The target is a VOC domain-containing protein.

Target sequence: MPHGDITHVDIPVSDQERATTFYADLFGWQIAELPGYEGYPMWQAPNRISGGGLAPREEGFTQPRSYVEVDSIDETLAKAVERGATVVKDKAPISPTSAWAVFTDPDGNTIGLYEGTTPDGPQA

Starting binder sequence: MSEKERVKKRLEKVYKKLKKYRDEGNYDKARKELKKVFFFIVDTALDEVGLGTQKKFYYGEYDLIDDEEKFKKILEIAIKLAEMLLKLLSQ

This is the structural model for those sequences.
């Protein structure tokens, strides 16, 4: 995935079932809770590129949060901090090959980072 | 026969075989089979139901198939995912 792309947006919601109905009806998103990720309904837009999750609202997560795909979370966070950002969630694993983080930019917006690779060759 | 129907038929076979080996406690065969079909489930079948952007959340679990402590959990996840995708493909 190209460094700098946004393909995942978490939407903070107070009622996941209501939000699932709302967005599926409004935009035609396919939304499901996948095994291993119960409690986190995941949506996919019709373009099969855009997706995200419907996550519970909480302190510091009351607005949609975009995840920027990056080559290196550690490198990106270091550069962001040099430029006035504050780390909110340091790099944490999603899987052995992927991780996420969150920082607050100088304007106070929370920005997510995603780092992961799809294997280049045949995998099956 | 449509691509959807081809995927559904293969997924039925995959689901039954994994479930059979798990139910028999034949974890050596379950591991071998899961390695063979893992990306069919989490890539091909997931994409066919319109959830392909989510495959990135499963790719790392392939590396856990050889982990003796985590294999049974990954096997259960794969079986549940196959079952869910079969339901979606049947709509």
């Amino acid at each position: 995935m190209p460094h700098g792309d946004i393909t995942h947006v978490d939407i903070p919601v107070s009622d996941q079932e209501r939000a699932t109905t709302f967005y599926a009806d409004l935009f035609g998103w396919q939304i499901a809770e996948l095994p291993g990720y119960e409690g986190y309904p995941m949506w996919q837009a019709p373009n099969r590129i855009s997706g995200g999750g419907l996550a519970p609202r909480e302190e510091g997560f009351t607005q949609p949060r975009s995840y920027v795909e990056v080559d290196s979370i550690d490198e990106t966070l270091a550069k962001a901090v040099e430029r006035g950002a504050t780390v909110v969630k340091d790099k944490a694993p999603i899987s052995p090959t992927s991780a996420w983080a969150v920082f607050t930019d100088p304007d106070g917006n929370t920005i997510g980072l995603y780092e992961g690779t799809t294997p280049d060759g045949p995998q099956a | 026969m449509s691509e959807k129907e081809r995927v559904k038929k293969r997924l039925e076979k995959v689901y039954k075989k994994l479930k059979k080996y798990r139910d028999e406690g034949n974890y050596d065969k379950a591991r071998k089979e899961l390695k063979k079909v893992f990306f069919f489930i989490v890539d091909t079948a997931l994409d066919e139901v319109g959830l392909g952007t989510q495959k990135k959340f499963y790719y790392g679990e392939y590396d856990l198939i050889d982990d003796e402590e985590k294999f049974k959990k990954i096997l259960e996840i794969a079986i549940k995912l196959a079952e869910m995708l079969l339901k979606l493909l049947s709509q």

All structures and binding outcomes described here are computed, not measured.

Trial 1 changes binder F to V at position 57 and Y to M at position 58, both in helix 3. F57 packs against target H8, Y37, M42 and I94, and its backbone hydrogen-bonds to Y37. Y58 lies against target L34 and Y37 and hydrogen-bonds to the P35 backbone. Predicted binding is far looser than for the starting design, which remains the baseline. No reliable pose emerges, but the loss of one or both aromatic rings is a likely cause.

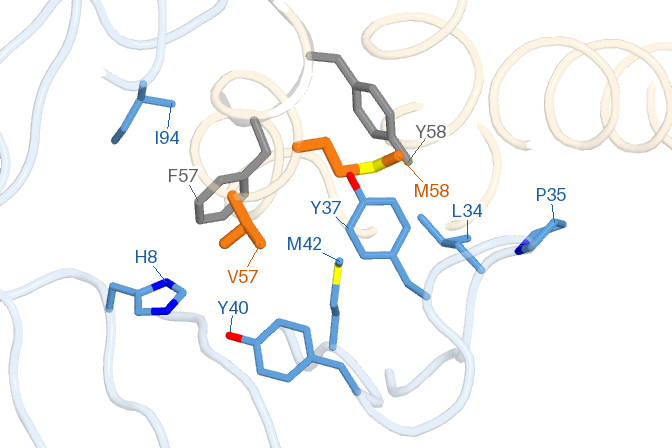
F to V at position 57 and Y to M at position 58, with old side chains gray, new ones orange and target residues, including H8, L34, Y37 and M42, blue. Dashes in these pictures mark polar contacts in a single prediction; some don't hold up in repeat predictions, and the text doesn't count them.

Trial 2 changes L to S at loop position 51 and I to F at position 77 in helix 4. L51 touches target Q30, and I77 touches target P35. With these edits in place, the binder is expected to bind far worse. It cannot be placed with confidence, and either lost nonpolar surface at 51 or crowding at 77 could be responsible.

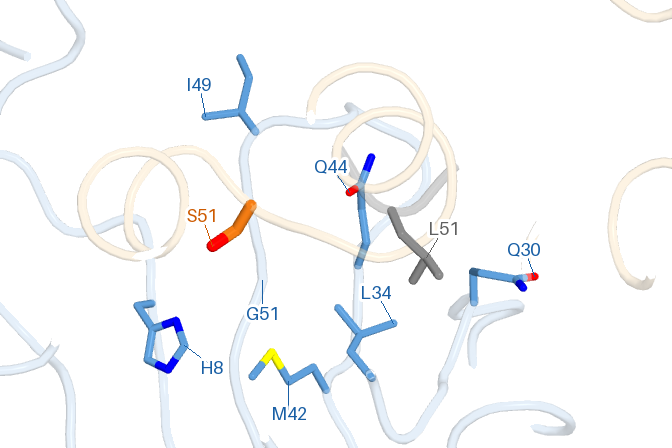
L to S at position 51, overlaid on the baseline pose, near target Q30, L34, M42 and Q44.

Trial 3 changes E to D at position 61 in helix 3, where the glutamate only grazes target P96. The binder bearing this edit is predicted to engage the target more tightly and becomes the baseline. D61 has no persistent contact. Elsewhere, binder L46 and L51 gain packing against target L34, and L51 also reaches target W43. Binder D47 loses its backbone hydrogen bond to target R48, and binder Q54 leaves target L34. The benefit of the shorter acid appears indirect.

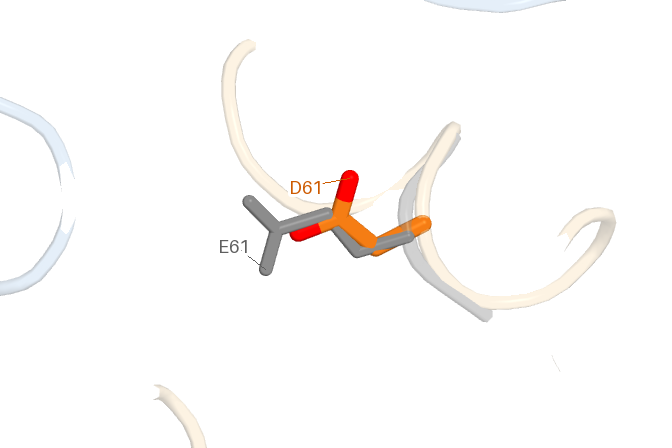
E to D at position 61, with no target residue close enough to draw.

Trial 4 changes L to Y at position 64 in helix 3 and I to S at position 77. L64 rests on target P96, and I77 on target P35 and G36. Modelled binding is far looser than the baseline's, and the edits are dropped. There is no dependable pose to inspect. Serine may be too small and polar to cover the target loop, although the tyrosine could also contribute.

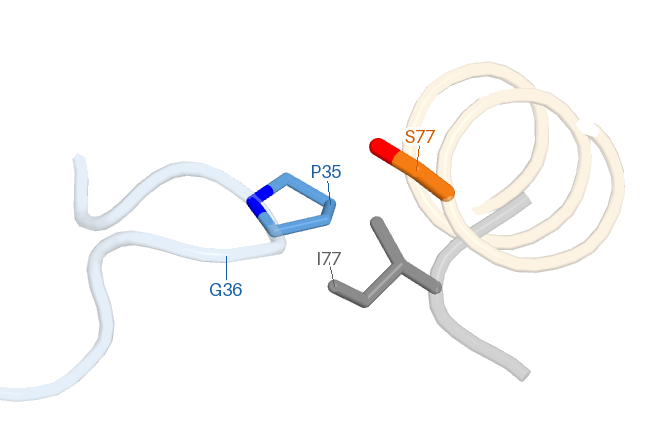
I to S at position 77, beside target P35 and G36.

Trial 5 changes T to S at position 53 in helix 3. T53 hydrogen-bonds to target Q44 through backbone and side chain and packs against target Q44, R48 and I49. With serine in place, the binder is predicted to bind worse, so the baseline stands. S53 keeps the hydrogen bonds but packs only against I49. Despite some gains elsewhere, the losses include the backbone bond from binder G50 to target Q44. Removing the methyl group may loosen the fit around Q44 in this background.

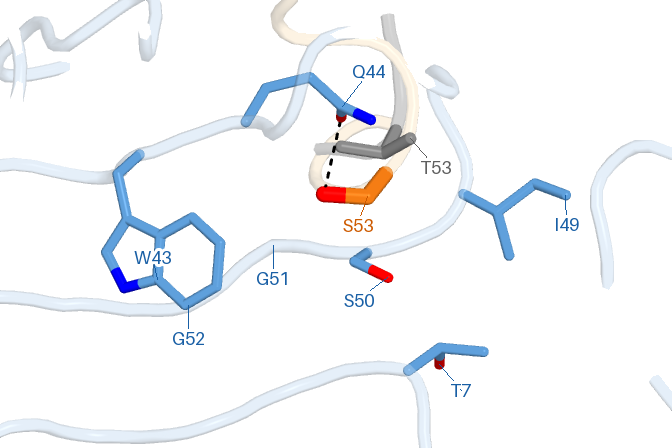
T to S at position 53, near target W43, Q44 and I49.

Trial 6 changes D to F at position 43 in helix 2 and Y to I at position 58. D43 has no stable contact, whereas Y58 meets target L34, Y37 and the P35 backbone. The resulting binder is computed to engage the target far less tightly and is set aside. Its pose is uncertain. Isoleucine, like methionine earlier, lacks tyrosine's ring and hydroxyl, which suggests a shared cause, though neither edit is tested alone.

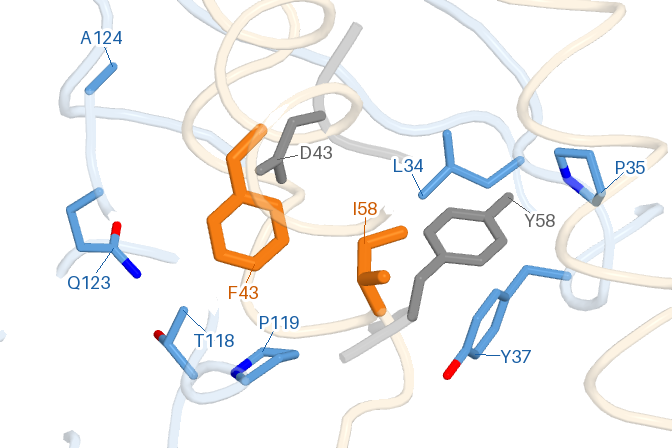
Y to I at position 58 and D to F at position 43, with target L34, P35, Y37, T118 and P119.

Trial 7 changes K to Y at position 70 and I to T at position 74, helix 4 sites with no lasting target contact. Predicted binding is tighter, and both edits enter the baseline. Y70 now packs against target P96, while T74 stays off the interface. Among other shifts, binder K56 gains a backbone hydrogen bond to target Y114, and binder L51 leaves target L34 and W43. Aromatic rings stack well on proline, which may explain the gain, but the two edits cannot be separated.

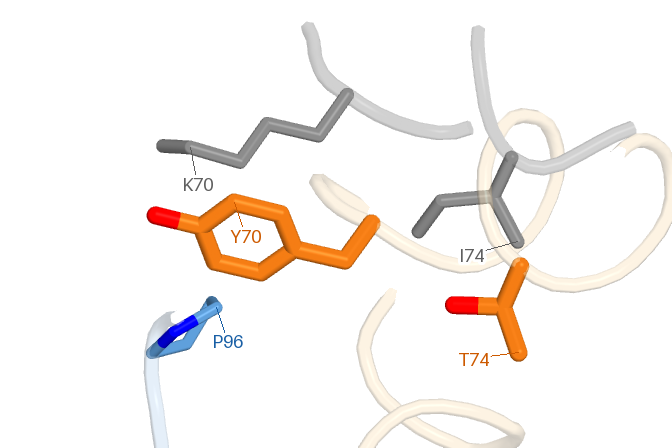
K to Y at position 70 and I to T at position 74, with target P96.

Trial 8 changes V to I at position 14 in helix 1 and T to S at position 53. V14 has no regular target contact, and T53 still meets target Q44, R48 and I49. With this pair in place, the binder is expected to bind about the same, and the baseline is unchanged. I14 remains off the interface. S53 keeps its hydrogen bonds to Q44 and its packing against Q44 and I49, and trades R48 packing for a backbone-to-backbone bond. These contacts may offset the missing methyl group.

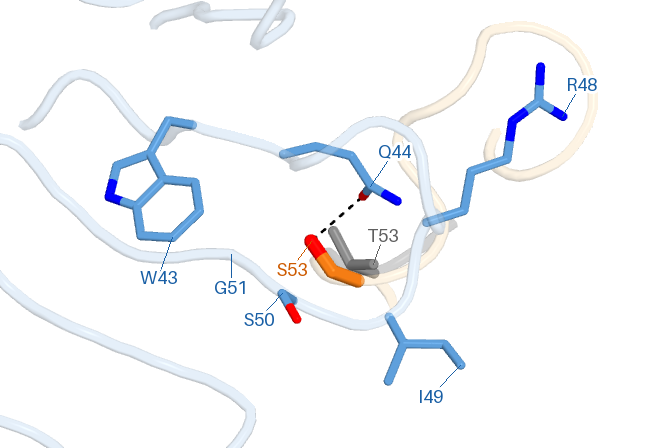
T to S at position 53, near target Q44, R48 and I49.

Trial 9 changes T to S at position 53 and L to G at position 85 in helix 4. T53 has the same partners, and L85 has no steady ones on the target. The binder bearing both edits is predicted to engage the target more tightly and becomes the baseline. S53 retains its Q44 and I49 contacts, and G85 makes none. Binder L51 gains packing against target L34, W43 and Q44, although binder Q54 leaves target L34 and binder K56 loses its bond to target Y114. Better seating of L51 may account for the gain. Serine is unfavorable alone in trial 5, so its effect seems to depend on context.

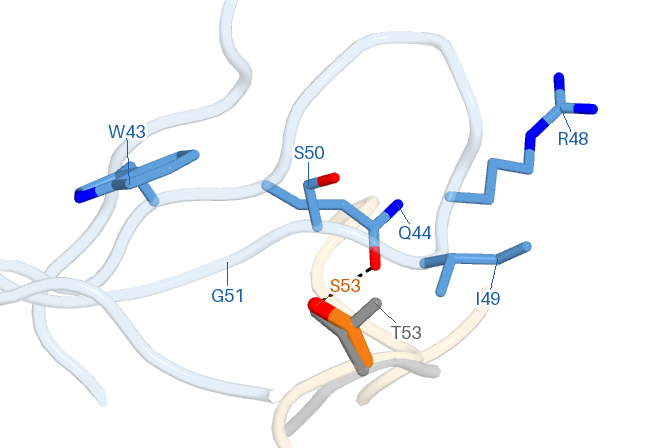
T to S at position 53, with target W43, Q44, R48 and I49.

Trial 10 changes F to N at position 57 and D to F at position 61. F57 sits among target H8, Y37, M42 and Y114, while D61 just brushes target T97. Computed binding is far looser, and neither edit is kept. N57 preserves the backbone bond to Y37 and packing against Y37 and M42, but misses H8 and Y114. F61 reaches target Y37. A small amide probably underfills the ring's site, though F61 may carry its own cost.

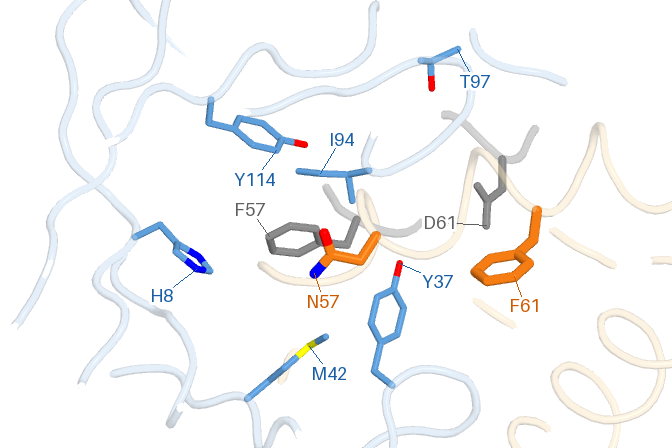
F to N at position 57 and D to F at position 61, with target H8, Y37, M42, T97 and Y114.

Trial 11 changes Q to N at position 54 in helix 3. Q54 lies against target M42 and hydrogen-bonds to the target W43 backbone. With asparagine in place, the binder is predicted to bind worse, so glutamine stays. N54 keeps the packing but loses the hydrogen bond, presumably because a side chain shorter by one methylene cannot reach.

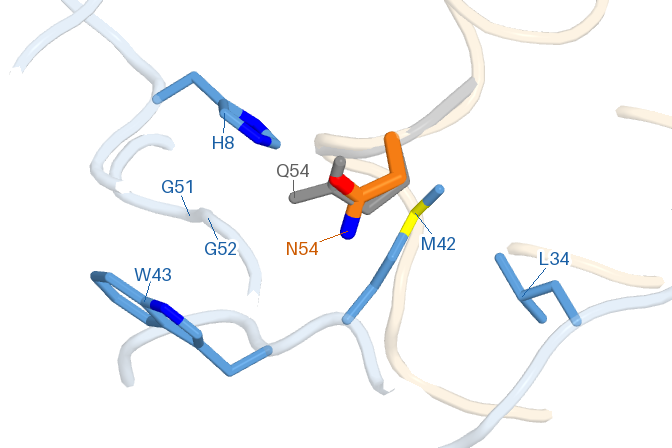
Q to N at position 54, near target M42 and W43.

Trial 12 changes I to V at position 77 and L to Y at position 81, both in helix 4. I77 covers target P35 and G36, and L81 also touches P35. This binder is modelled as engaging the target far less tightly and is discarded. V77 loses G36, while Y81 packs against P35 and hydrogen-bonds to its backbone. Binder L51 leaves target Q30, and binder Q54 and F57 lose their bonds to target W43 and Y37, respectively. The altered sizes may shift the binder, trading central contacts for a local one.

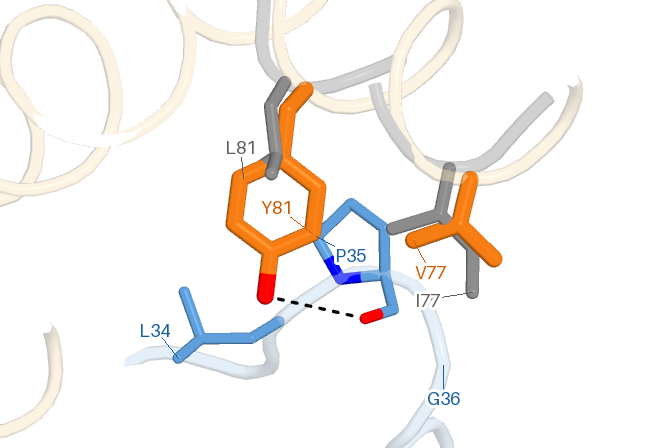
I to V at position 77 and L to Y at position 81, with target L34, P35 and G36.

Trial 13 changes L to F at position 51, where leucine now contacts target Q30, A32, L34, M42, W43 and Q44. Predicted binding is looser, and leucine is retained. F51 adds target I31 but gives up M42. Some contacts form elsewhere, yet binder G50 loses its backbone bond to target Q44, binder S53 stops packing against that residue, and binder L46 leaves target L34. The larger ring probably displaces the binder loop.

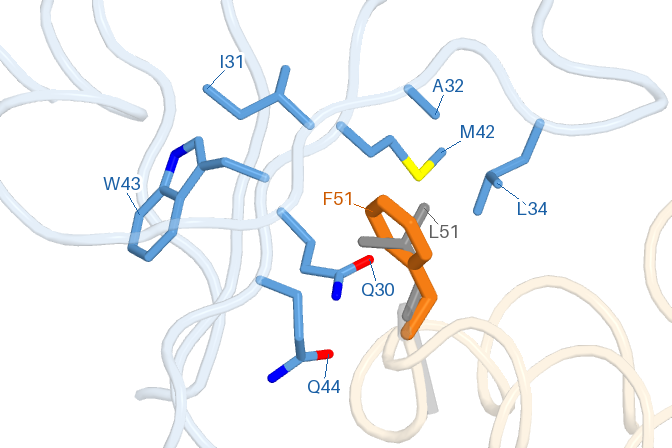
L to F at position 51, with target Q30, I31, L34, M42, W43 and Q44.

Trial 14 changes F to I at position 39 in helix 2 and L to P at position 64. F39 skims target P122, and L64 rests on target P96 and T97. With these edits, the binder is expected to bind worse, and the baseline holds. I39 lightly touches target P119 and P122. P64 keeps only P96, although binder G60 gains a backbone bond to target T97. Proline may strain helix 3, but its effect is not isolated.

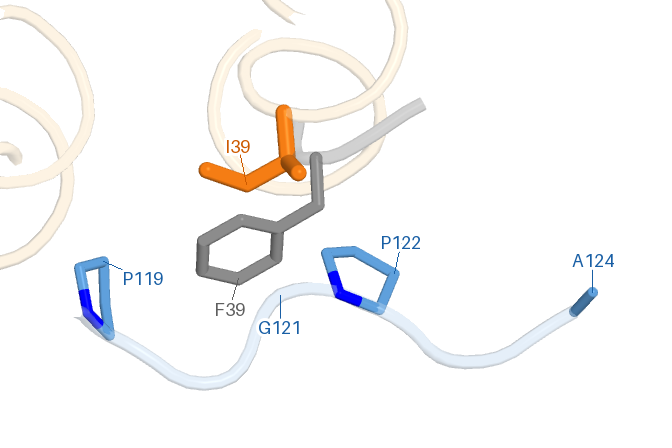
F to I at position 39, near target P119 and P122.

Trial 15 changes L to F at position 64 and Y to I at position 70. Both original residues touch target P96, and L64 also meets target T97. The binder bearing this pair is predicted to engage the target less tightly and is not carried forward. The new residues keep the same partners, so the contacts do not explain the result.

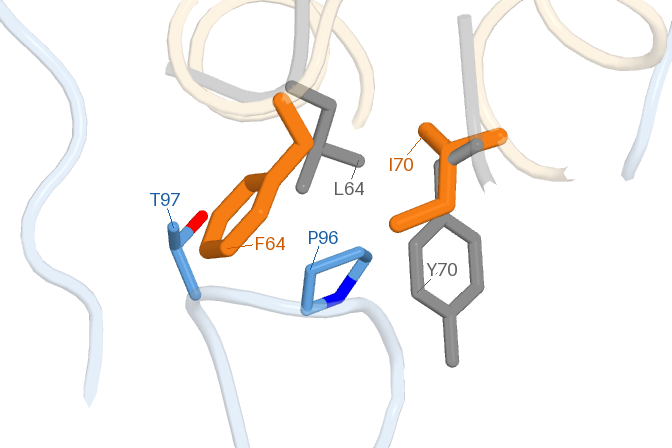
L to F at position 64 and Y to I at position 70, with target P96 and T97.

Trial 16 changes F to I at position 39 and F to R at position 57. F39 grazes target P122, while F57 packs against target H8, Y37, M42 and Y114. Modelled binding is looser, and the baseline remains. I39 still only grazes P122. R57 hydrogen-bonds to H8 and packs against Y37 and M42, but loses Y114 and the backbone bond to Y37. Binder Q54 also loses its bond to target W43. A flexible, charged chain seems to suit this largely aromatic site less well than a ring.

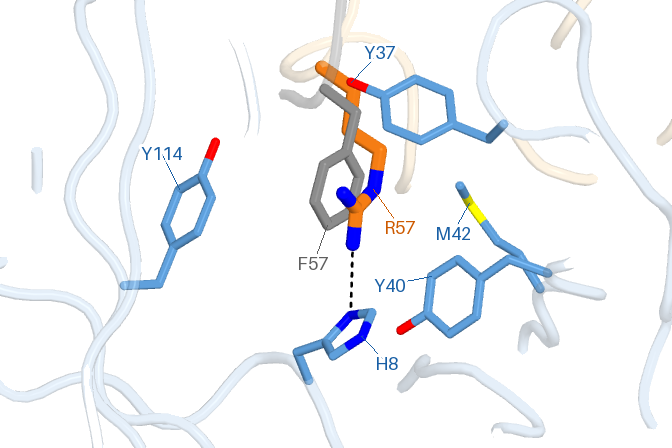
F to R at position 57, with target H8, Y37, M42 and Y114.

The best design is that of trial 9, which has a confidently modelled interface and is predicted to bind far better than the start. It carries T to S at position 53, E to D at position 61, K to Y at position 70, I to T at position 74 and L to G at position 85.

Final binder sequence: MSEKERVKKRLEKVYKKLKKYRDEGNYDKARKELKKVFFFIVDTALDEVGLGSQKKFYYGDYDLIDDEEYFKKTLEIAIKLAEMGLKLLSQ

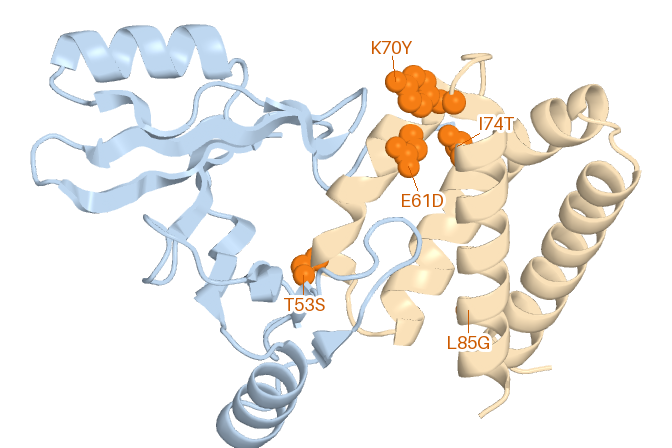
The final complex, with the target pale blue, the binder pale orange and side chains that differ from the start as orange spheres.

The predictions favor an interface centered on binder positions 50 to 58. G50, G52 and S53 make backbone hydrogen bonds to target Q44, supported by a small hydroxyl side chain at 53. Leucine suits position 51, against target L34, M42 and W43, and glutamine at 54 is long enough to reach the target W43 backbone. Phenylalanine is favored at 57, among target H8, Y37, M42 and Y114, and tyrosine at 58, beside the target P35 loop. Binder K56 forms a salt bridge with target E69 but is never varied.

Around this center, the predictions favor nonpolar cover for the target's prolines, with binder I77 and L81 on P35 and binder L64 and Y70 on P96. They disfavor an aromatic ring at 51 and a shorter amide at 54. On the evidence of paired edits only, they also disfavor removing the rings at 57 and 58 or resizing the side chains at 64, 77 and 81. New peripheral contacts do not appear to repay the loss of central hydrogen bonds.